The target is an OmpR/PhoB-type domain-containing protein from Bacteroidaceae.

Target sequence: MPSFPGREVSCSPLLRLNVNKIVGRDALLDAVWGASSYANFLALNVQITYLRKTLRNDPAVRIESLMKKGYMLKDMTEKTA

Starting minibinder sequence: EEEEDDDDDLDLDDDLMADYEGALRAAARSGDGPEAFVAVARSAIHLVPDDRQFRKITRFFRRWLRRYPNLNTPEARRAFRSIIDERER

In silico complex, binder last:
Amino acid sequence: MPSFPGREVSCSPLLRLNVNKIVGRDALLDAVWGASSYANFLALNVQITYLRKTLRNDPAVRIESLMKKGYMLKDMTEKTA
Amino acid sequence: EEEEDDDDDLDLDDDLMADYEGALRAAARSGDGPEAFVAVARSAIHLVPDDRQFRKITRFFRRWLRRYPNLNTPEARRAFRSIIDERER
């Protein structure tokens, strides 16, 4: 089996599969890199920063950082009631 | 004379690059500095969608390898080259 990494360096697919749900930091680290090392934590921060900037002008979505819990891609067009 | 001076292109805005600098400083100070550098570089380089941004971000990471000798190991340079080759094919 190809156990190779290039395509697994993005956290975006996991956030998109879990729209409006909190995805924990360790879950993101495990899903993207298979481990929660400090190196991967720094890489996650880079990815989140990039995604947030890329989505800055899209009013339909937002990435929210939920302190001590993780991240969420929020659908701003969906009713929350 | 072709210089790498297109850094004024704000497609990679200043806030984004400042966050990348913070991650690289953290990598340089960590016990796993070269490994952290590679992880950060791979994430940044593979996320950019076009060749213009790819060249700019690649130059950015090359400058940091020169700035922080403890990141600039043969293993890190080889991994960085591989990251670039994966992106370019």

All complexes here are modeled, and the binding outcomes drawn from them are predictions rather than measurements.

Changing the binder's Tyr20 to Lys and Glu35 to Phe seems, in the model, to diminish affinity greatly. Tyr20, in helix 1, rests against target Val46, while Glu35, in helix 2, only grazes target Ala39. The mutant cannot be placed reliably on the target. A charge beside valine is a plausible cause, but paired substitutions cannot be judged separately. The starting design remains the parent sequence.

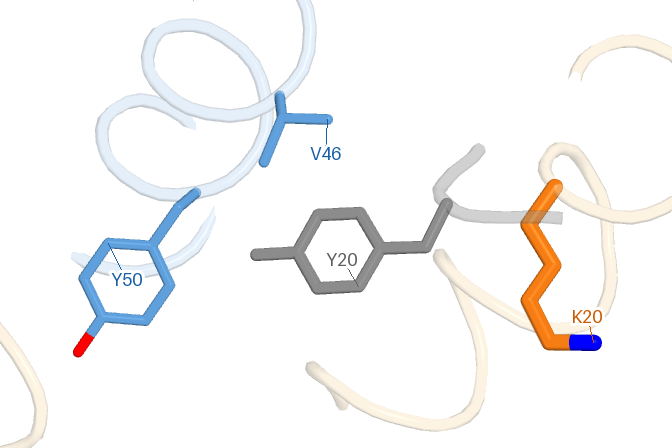
Tyr20 to Lys, overlaid on the parent's pose near target Val46 and Tyr50, with the old side chain gray, the new one orange and target residues blue. Only one of the repeated predictions is pictured each time, with dashes for its possible hydrogen bonds; only those that persist from model to model count as bonds in the text.

When Ala26 to Pro and Leu47 to Phe are introduced into the parent sequence, predicted binding declines. Ala26, in helix 1, meets target Leu42. Leu47, in helix 2, lies against target Gln47 and Tyr50, and its backbone hydrogen-bonds to that tyrosine. The mutant's position is uncertain: proline may disrupt the helix, or phenylalanine may fit the leucine's space poorly.

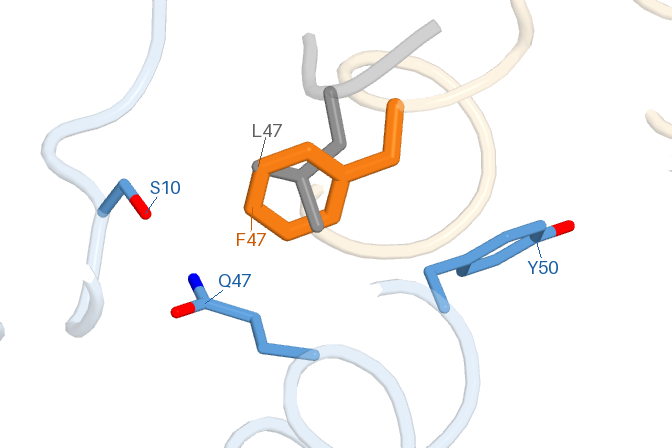
Leu47 to Phe, with target Ser10, Gln47 and Tyr50.

What Arg42 to Ile with Val48 to Phe does, basically, is reduce predicted binding sharply. Arg42, in helix 2, has no lasting partner on the target, and loop residue Val48 just brushes target Tyr50. Such sparse contacts do not explain why the mutant lacks a dependable binding mode.

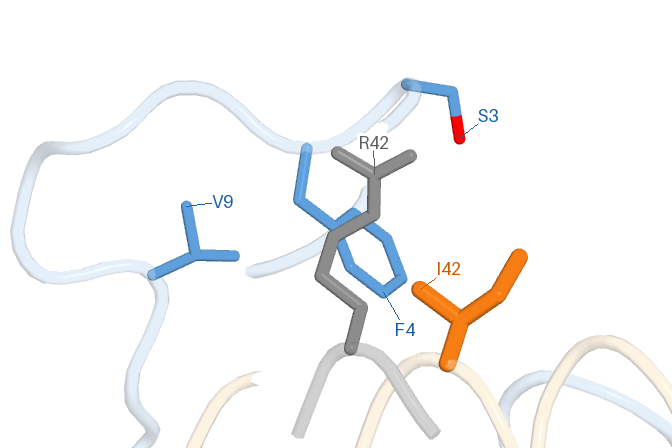
Arg42 to Ile, with target Ser3, Phe4 and Val9.

The model says Arg42 to Val with Pro49 to Val greatly weakens the interface. Pro49 is another loop residue at the fringe of target Tyr50, and again no clear arrangement emerges. Valine favors a helix less than arginine does and restrains a loop less than proline, so the cost may lie in the binder's own shape.

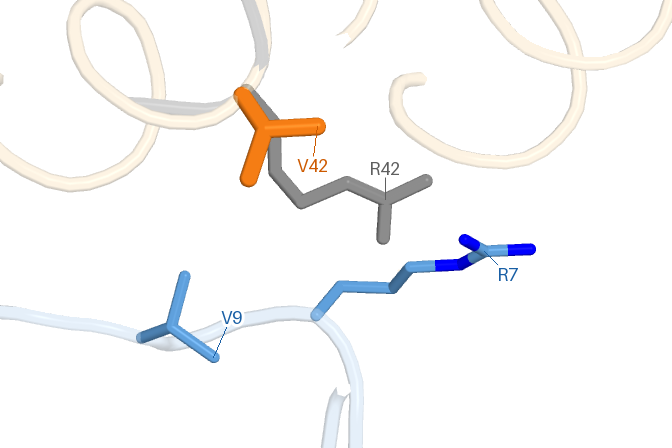
Arg42 to Val, with target Arg7 and Val9.

For Val40 to Phe with Pro49 to Phe, the predicted affinity is severely compromised. Val40, in helix 2, nestles against target Leu42 and Val46. An aromatic ring suits that nonpolar chemistry but may be too large, and the loop proline is lost as well. The model settles on no convincing complex.

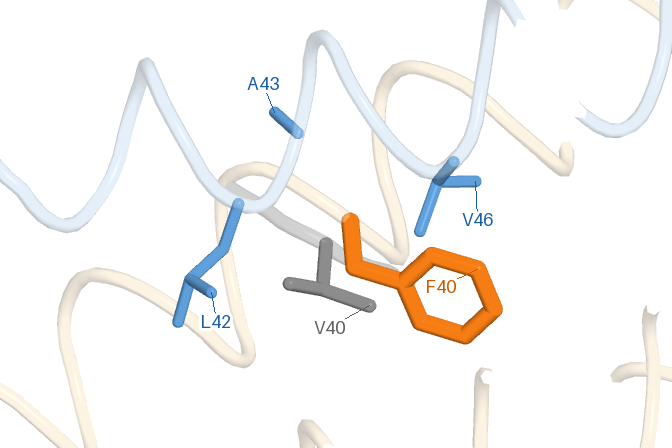
Val40 to Phe, overlaid on the parent's pose, with target Leu42, Ala43 and Val46.

Asp51 to Pro is predicted to be unfavorable for binding. Asp51, in helix 3, makes no persistent contact with the target, yet the mutant's placement becomes doubtful. Proline may alter the backbone just beyond the loop that approaches target Tyr50.

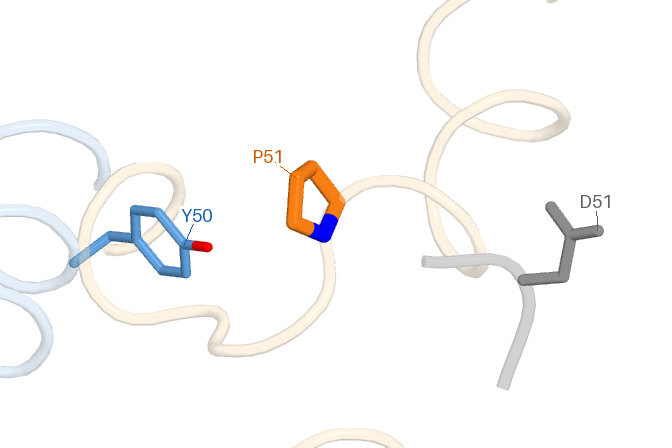
Asp51 to Pro, overlaid on the parent's pose, with target Tyr50.

Leu16 to Arg with Ala27 to Val seems to lower predicted affinity steeply. Both sit in helix 1, where Leu16 lies against target Thr49, Tyr50 and Lys53, and Ala27 skims target Leu42. The mutant does not dock reliably. One likely reason is that arginine replaces a nonpolar contact with a positive charge beside the target's lysine.

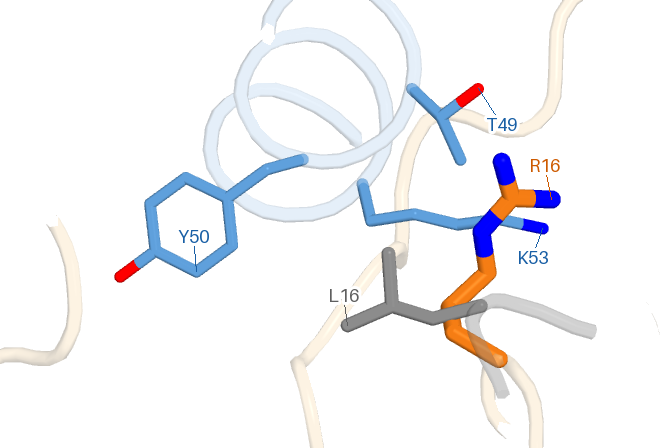
Leu16 to Arg, overlaid on the parent's pose, with target Thr49, Tyr50 and Lys53.

When Asp15 to Glu and Leu16 to Lys enter the parent sequence, predicted binding falls heavily. Asp15, in helix 1, only just reaches target Lys53 and Arg56, and glutamate keeps its charge. With no trustworthy complex to inspect, suspicion falls on position 16, which again puts a positive charge near target Lys53.

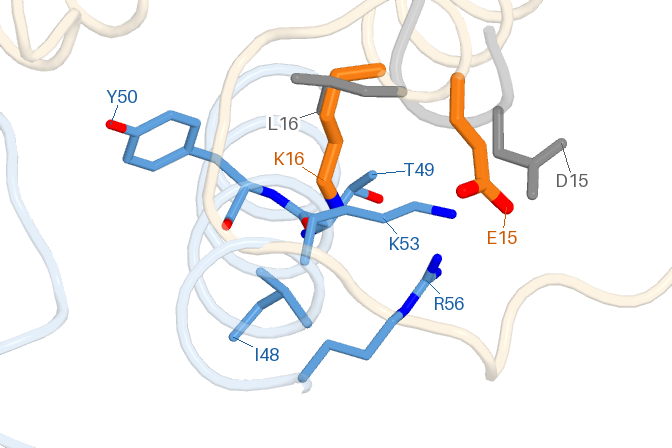
Leu16 to Lys and Asp15 to Glu, overlaid on the parent's pose, with target Thr49, Tyr50, Lys53 and Arg56.

What Leu16 to Val with Ser43 to Ala does is leave predicted binding about as it was. Val16 keeps target Lys53 but loses Thr49 and Tyr50. In helix 2, Ser43 touches target Ala43 and hydrogen-bonds to target Gln47, whereas alanine gives up that bond and touches target Ala43 and Val46. Small, uncharged residues appear tolerable, though a gain could be masking a loss. The parent sequence is still the starting design.

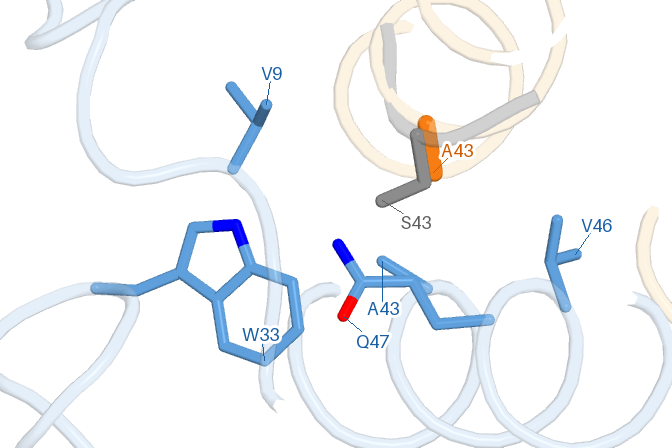
Ser43 to Ala, with target Trp33, Ala43, Val46 and Gln47.

According to the model, Ala26 to Ile with Leu47 to Arg weakens the interface drastically. The mutant has no well-defined position. Isoleucine adds bulk against target Leu42, and arginine brings a charge to where leucine covers target Tyr50. Either could spoil a close nonpolar fit.

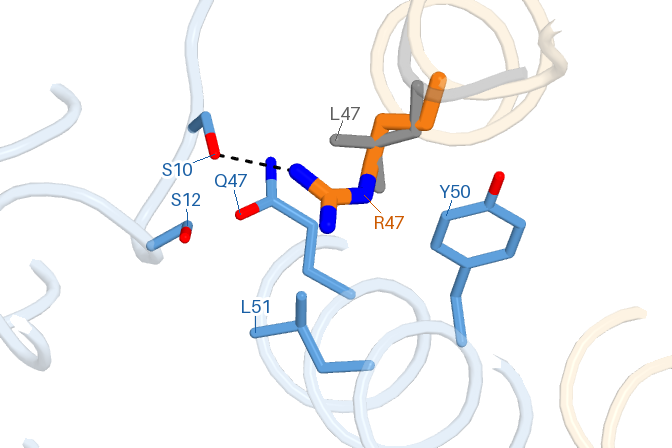
Leu47 to Arg, with target Ser10, Gln47, Tyr50 and Leu51.

For Arg42 to Tyr, the predicted affinity is compromised. The docking becomes uncertain, and because this substitution stands alone, position 42 evidently matters despite its lack of a stable contact. Isoleucine, valine and tyrosine all remove a positive charge and add hydrophobic surface, a possible common cause.

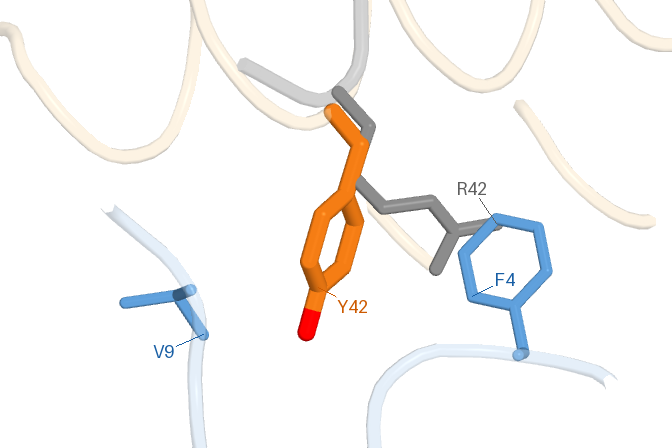
Arg42 to Tyr, with target Phe4 and Val9.

Ala23 to Gln is predicted to be favorable for binding. From helix 1, alanine scarcely reaches target Leu42 and Val46. Glutamine extends along target Asn45 and Val46 and hydrogen-bonds to Asn45. Its length appears to fill unused space, and its neutral amide suits the asparagine, since both can donate and accept hydrogen bonds. This mutant becomes the parent sequence.

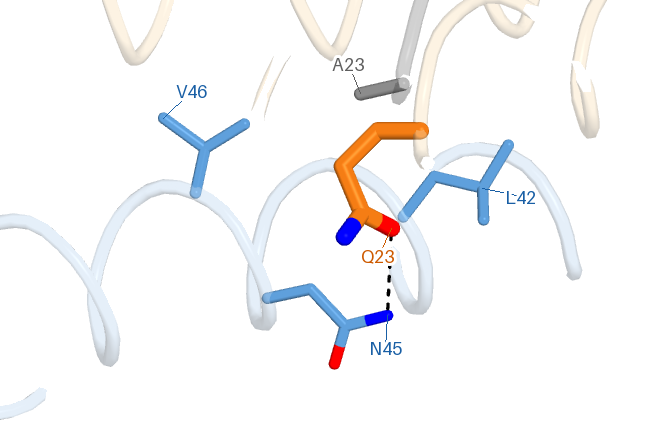
Ala23 to Gln, with target Leu42, Asn45 and Val46.

Gln23 to Glu with Ala44 to Asp seems to diminish affinity greatly, as the model finds no credible binding mode. Glutamate keeps glutamine's shape but cannot donate a hydrogen bond to target Asn45. Ala44, in helix 2, lightly touches target Val46. Both substitutions thus bring negative charge near that valine, where shedding water is probably costly.

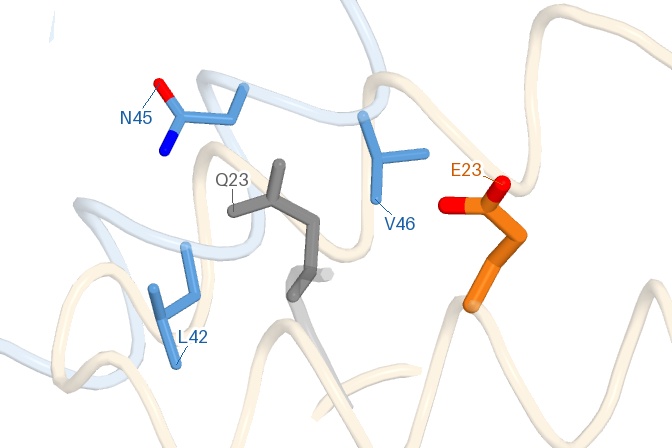
Gln23 to Glu, overlaid on the parent's pose, with target Leu42, Asn45 and Val46.

When Leu16 to Val and Asp50 to Ser are introduced, predicted binding improves. Val16 holds target Thr49 and Lys53 but releases Tyr50, while loop position 50 stays clear of the target with either residue. Elsewhere, binder Asp11 gains a salt bridge to target Arg56, binder Leu12 meets target Tyr50, and binder Tyr20 reaches target Thr49. Binder Ser43 loses contact with target Val46, and binder Leu47 loses its backbone hydrogen bond.

The gain may come from this broader resettling. Val16 has now appeared with different partners and different results, so neither substitution can claim the credit. Both pass into the parent sequence.

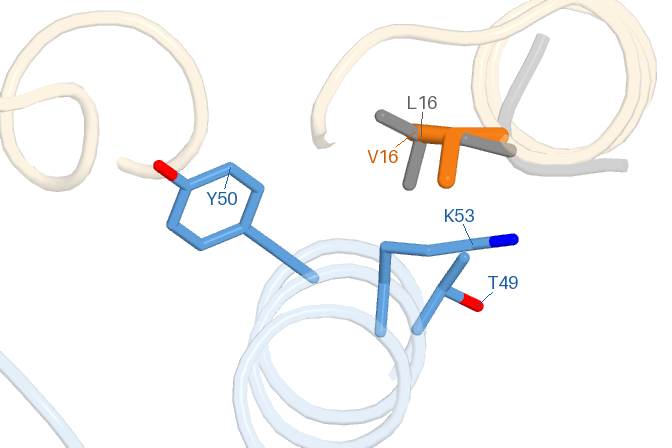
Leu16 to Val, with target Thr49, Tyr50 and Lys53.

What Tyr20 to Leu with Leu24 to Ile does is boost predicted binding. Leu20 keeps target Val46 and lets go of Thr49, while position 24, also in helix 1, has no regular target contact before or after. Binder Leu10 now lies against target Tyr50 and Lys53, and binder Val16 regains Tyr50. The Asp11 salt bridge disappears, as do the contacts of binder Val40 with target Val46 and binder Ser43 with target Gln47, apart from the serine's hydrogen bond.

Unlike the earlier lysine, leucine keeps position 20 nonpolar, and its smaller size may let the helix settle better, although Ile24 could also contribute. The parent sequence takes both substitutions.

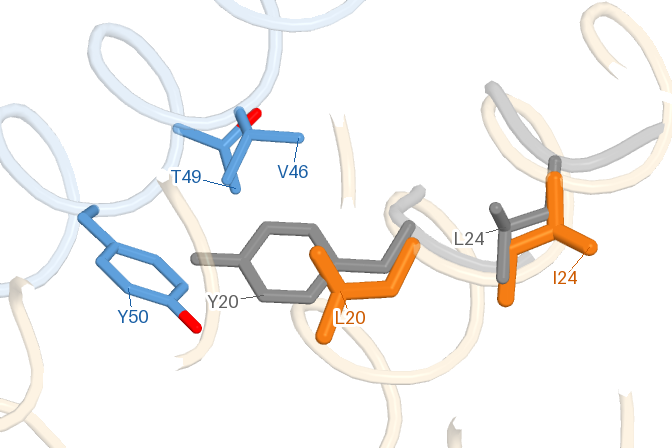
Tyr20 to Leu and Leu24 to Ile, with target Val46, Thr49 and Tyr50.

The model says Ala44 to Lys with Leu47 to Met greatly weakens the interface. In the present parent sequence, the backbone of Ala44 hydrogen-bonds to target Tyr50, and Leu47 contacts target Glu8, Gln47 and Tyr50. The mutant cannot be positioned with any certainty. Methionine is a mild change, so a long, charged lysine at such close quarters is the likelier, though unproven, cause.

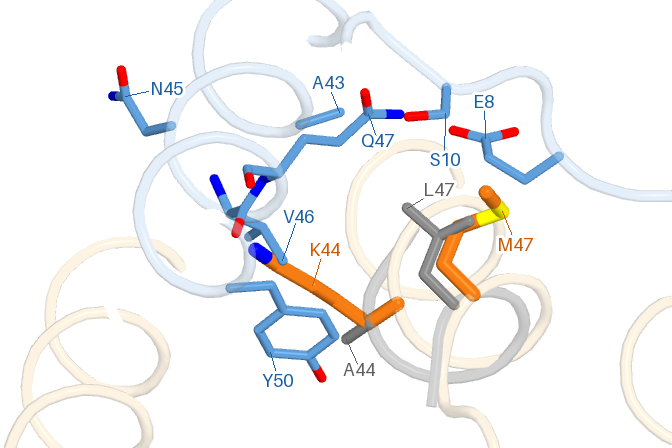
Ala44 to Lys and Leu47 to Met, overlaid on the parent's pose, with target Glu8, Val46, Gln47 and Tyr50.

For Ala36 to Met with Ser43 to Tyr, the predicted affinity is badly compromised. Ala36, in helix 2, sits against target Ala39. Ser43 now hydrogen-bonds to target Glu8 and Gln47 and touches target Val46. Both replacements are much larger and may push the helix away, which would account for the lack of a reliable complex.

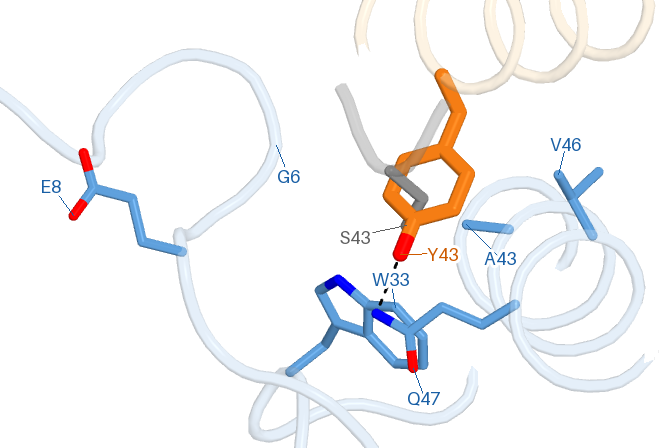
Ser43 to Tyr, with target Glu8, Trp33, Ala43, Val46 and Gln47.

Ser43 to Thr is predicted to be unfavorable for binding. Threonine touches target Val46 and Gln47 but makes neither of serine's hydrogen bonds. Binder Leu47 loses target Glu8, binder His46 loses its hydrogen bond to that residue's backbone, and binder Glu35 leaves target Ala39. A new salt bridge from binder Asp13 to target Arg56 does not compensate. Since alanine is tolerated in an earlier pairing without a hydroxyl, crowding by the extra methyl group may be the underlying problem.

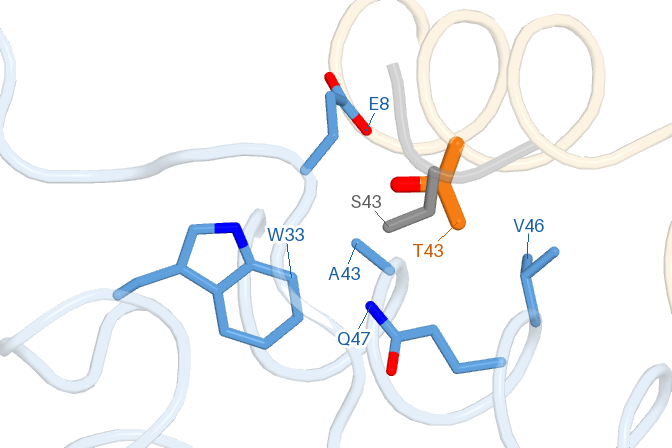
Ser43 to Thr, with target Glu8, Ala43, Val46 and Gln47.

Glu35 to Met with Ser43 to Lys seems to diminish modeled affinity severely. Glu35 now rests on target Ala39, and the mutant's placement is again unresolved. Lysine might in principle pair with target Glu8, but like tyrosine it probably overfills the serine's site. Methionine's share of the loss is unknown.

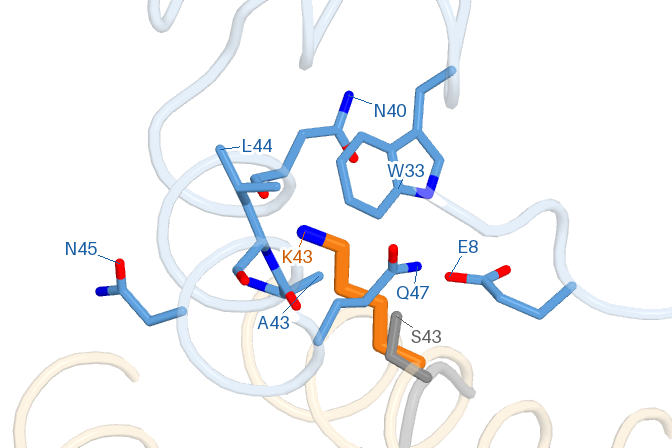
Ser43 to Lys, overlaid on the parent's pose, with target Glu8, Trp33, Ala43 and Gln47.

The best design overall carries Leu16 to Val, Tyr20 to Leu, Ala23 to Gln, Leu24 to Ile and Asp50 to Ser. It is predicted to bind far better than the starting design, and its interface is modeled with confidence.

Final sequence: EEEEDDDDDLDLDDDVMADLEGQIRAAARSGDGPEAFVAVARSAIHLVPSDRQFRKITRFFRRWLRRYPNLNTPEARRAFRSIIDERER

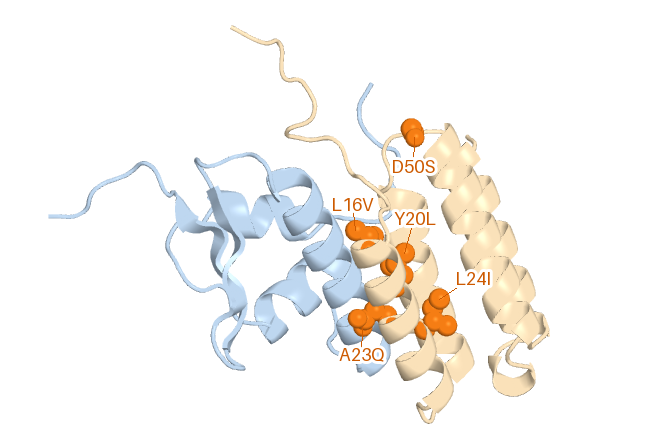
The final complex, with the target pale blue, the binder pale orange and side chains that differ from the start as orange spheres.

The predictions favor a binder that covers the target's helical surface from Ala39 to Lys53 with compact, mostly nonpolar side chains. In helix 1, that means valine at 16 against target Thr49, Tyr50 and Lys53, leucine at 20 against target Val46, and alanine at 26 against target Leu42. Glutamine at 23, hydrogen-bonded to target Asn45, is the only gain traced to a single substitution. Binder Asp19 adds a hydrogen bond to target Thr49, and in the preceding loop Leu10 covers target Tyr50 while Asp13 forms a salt bridge with target Lys53.

In helix 2, the predictions favor small residues at 36, 40, 43 and 44, especially a serine at 43 that bonds to target Glu8 and Gln47. They also favor keeping arginine at 42, which ends up against target Glu8, and leucine at 47 beside target Tyr50.

The changes to avoid are added bulk along helix 2, charge at 16, 20, 23, 44 or 47, and adding or removing proline near the interface. Most of these warnings come from paired substitutions, so they are less certain than those against tyrosine at 42, threonine at 43 and proline at 51.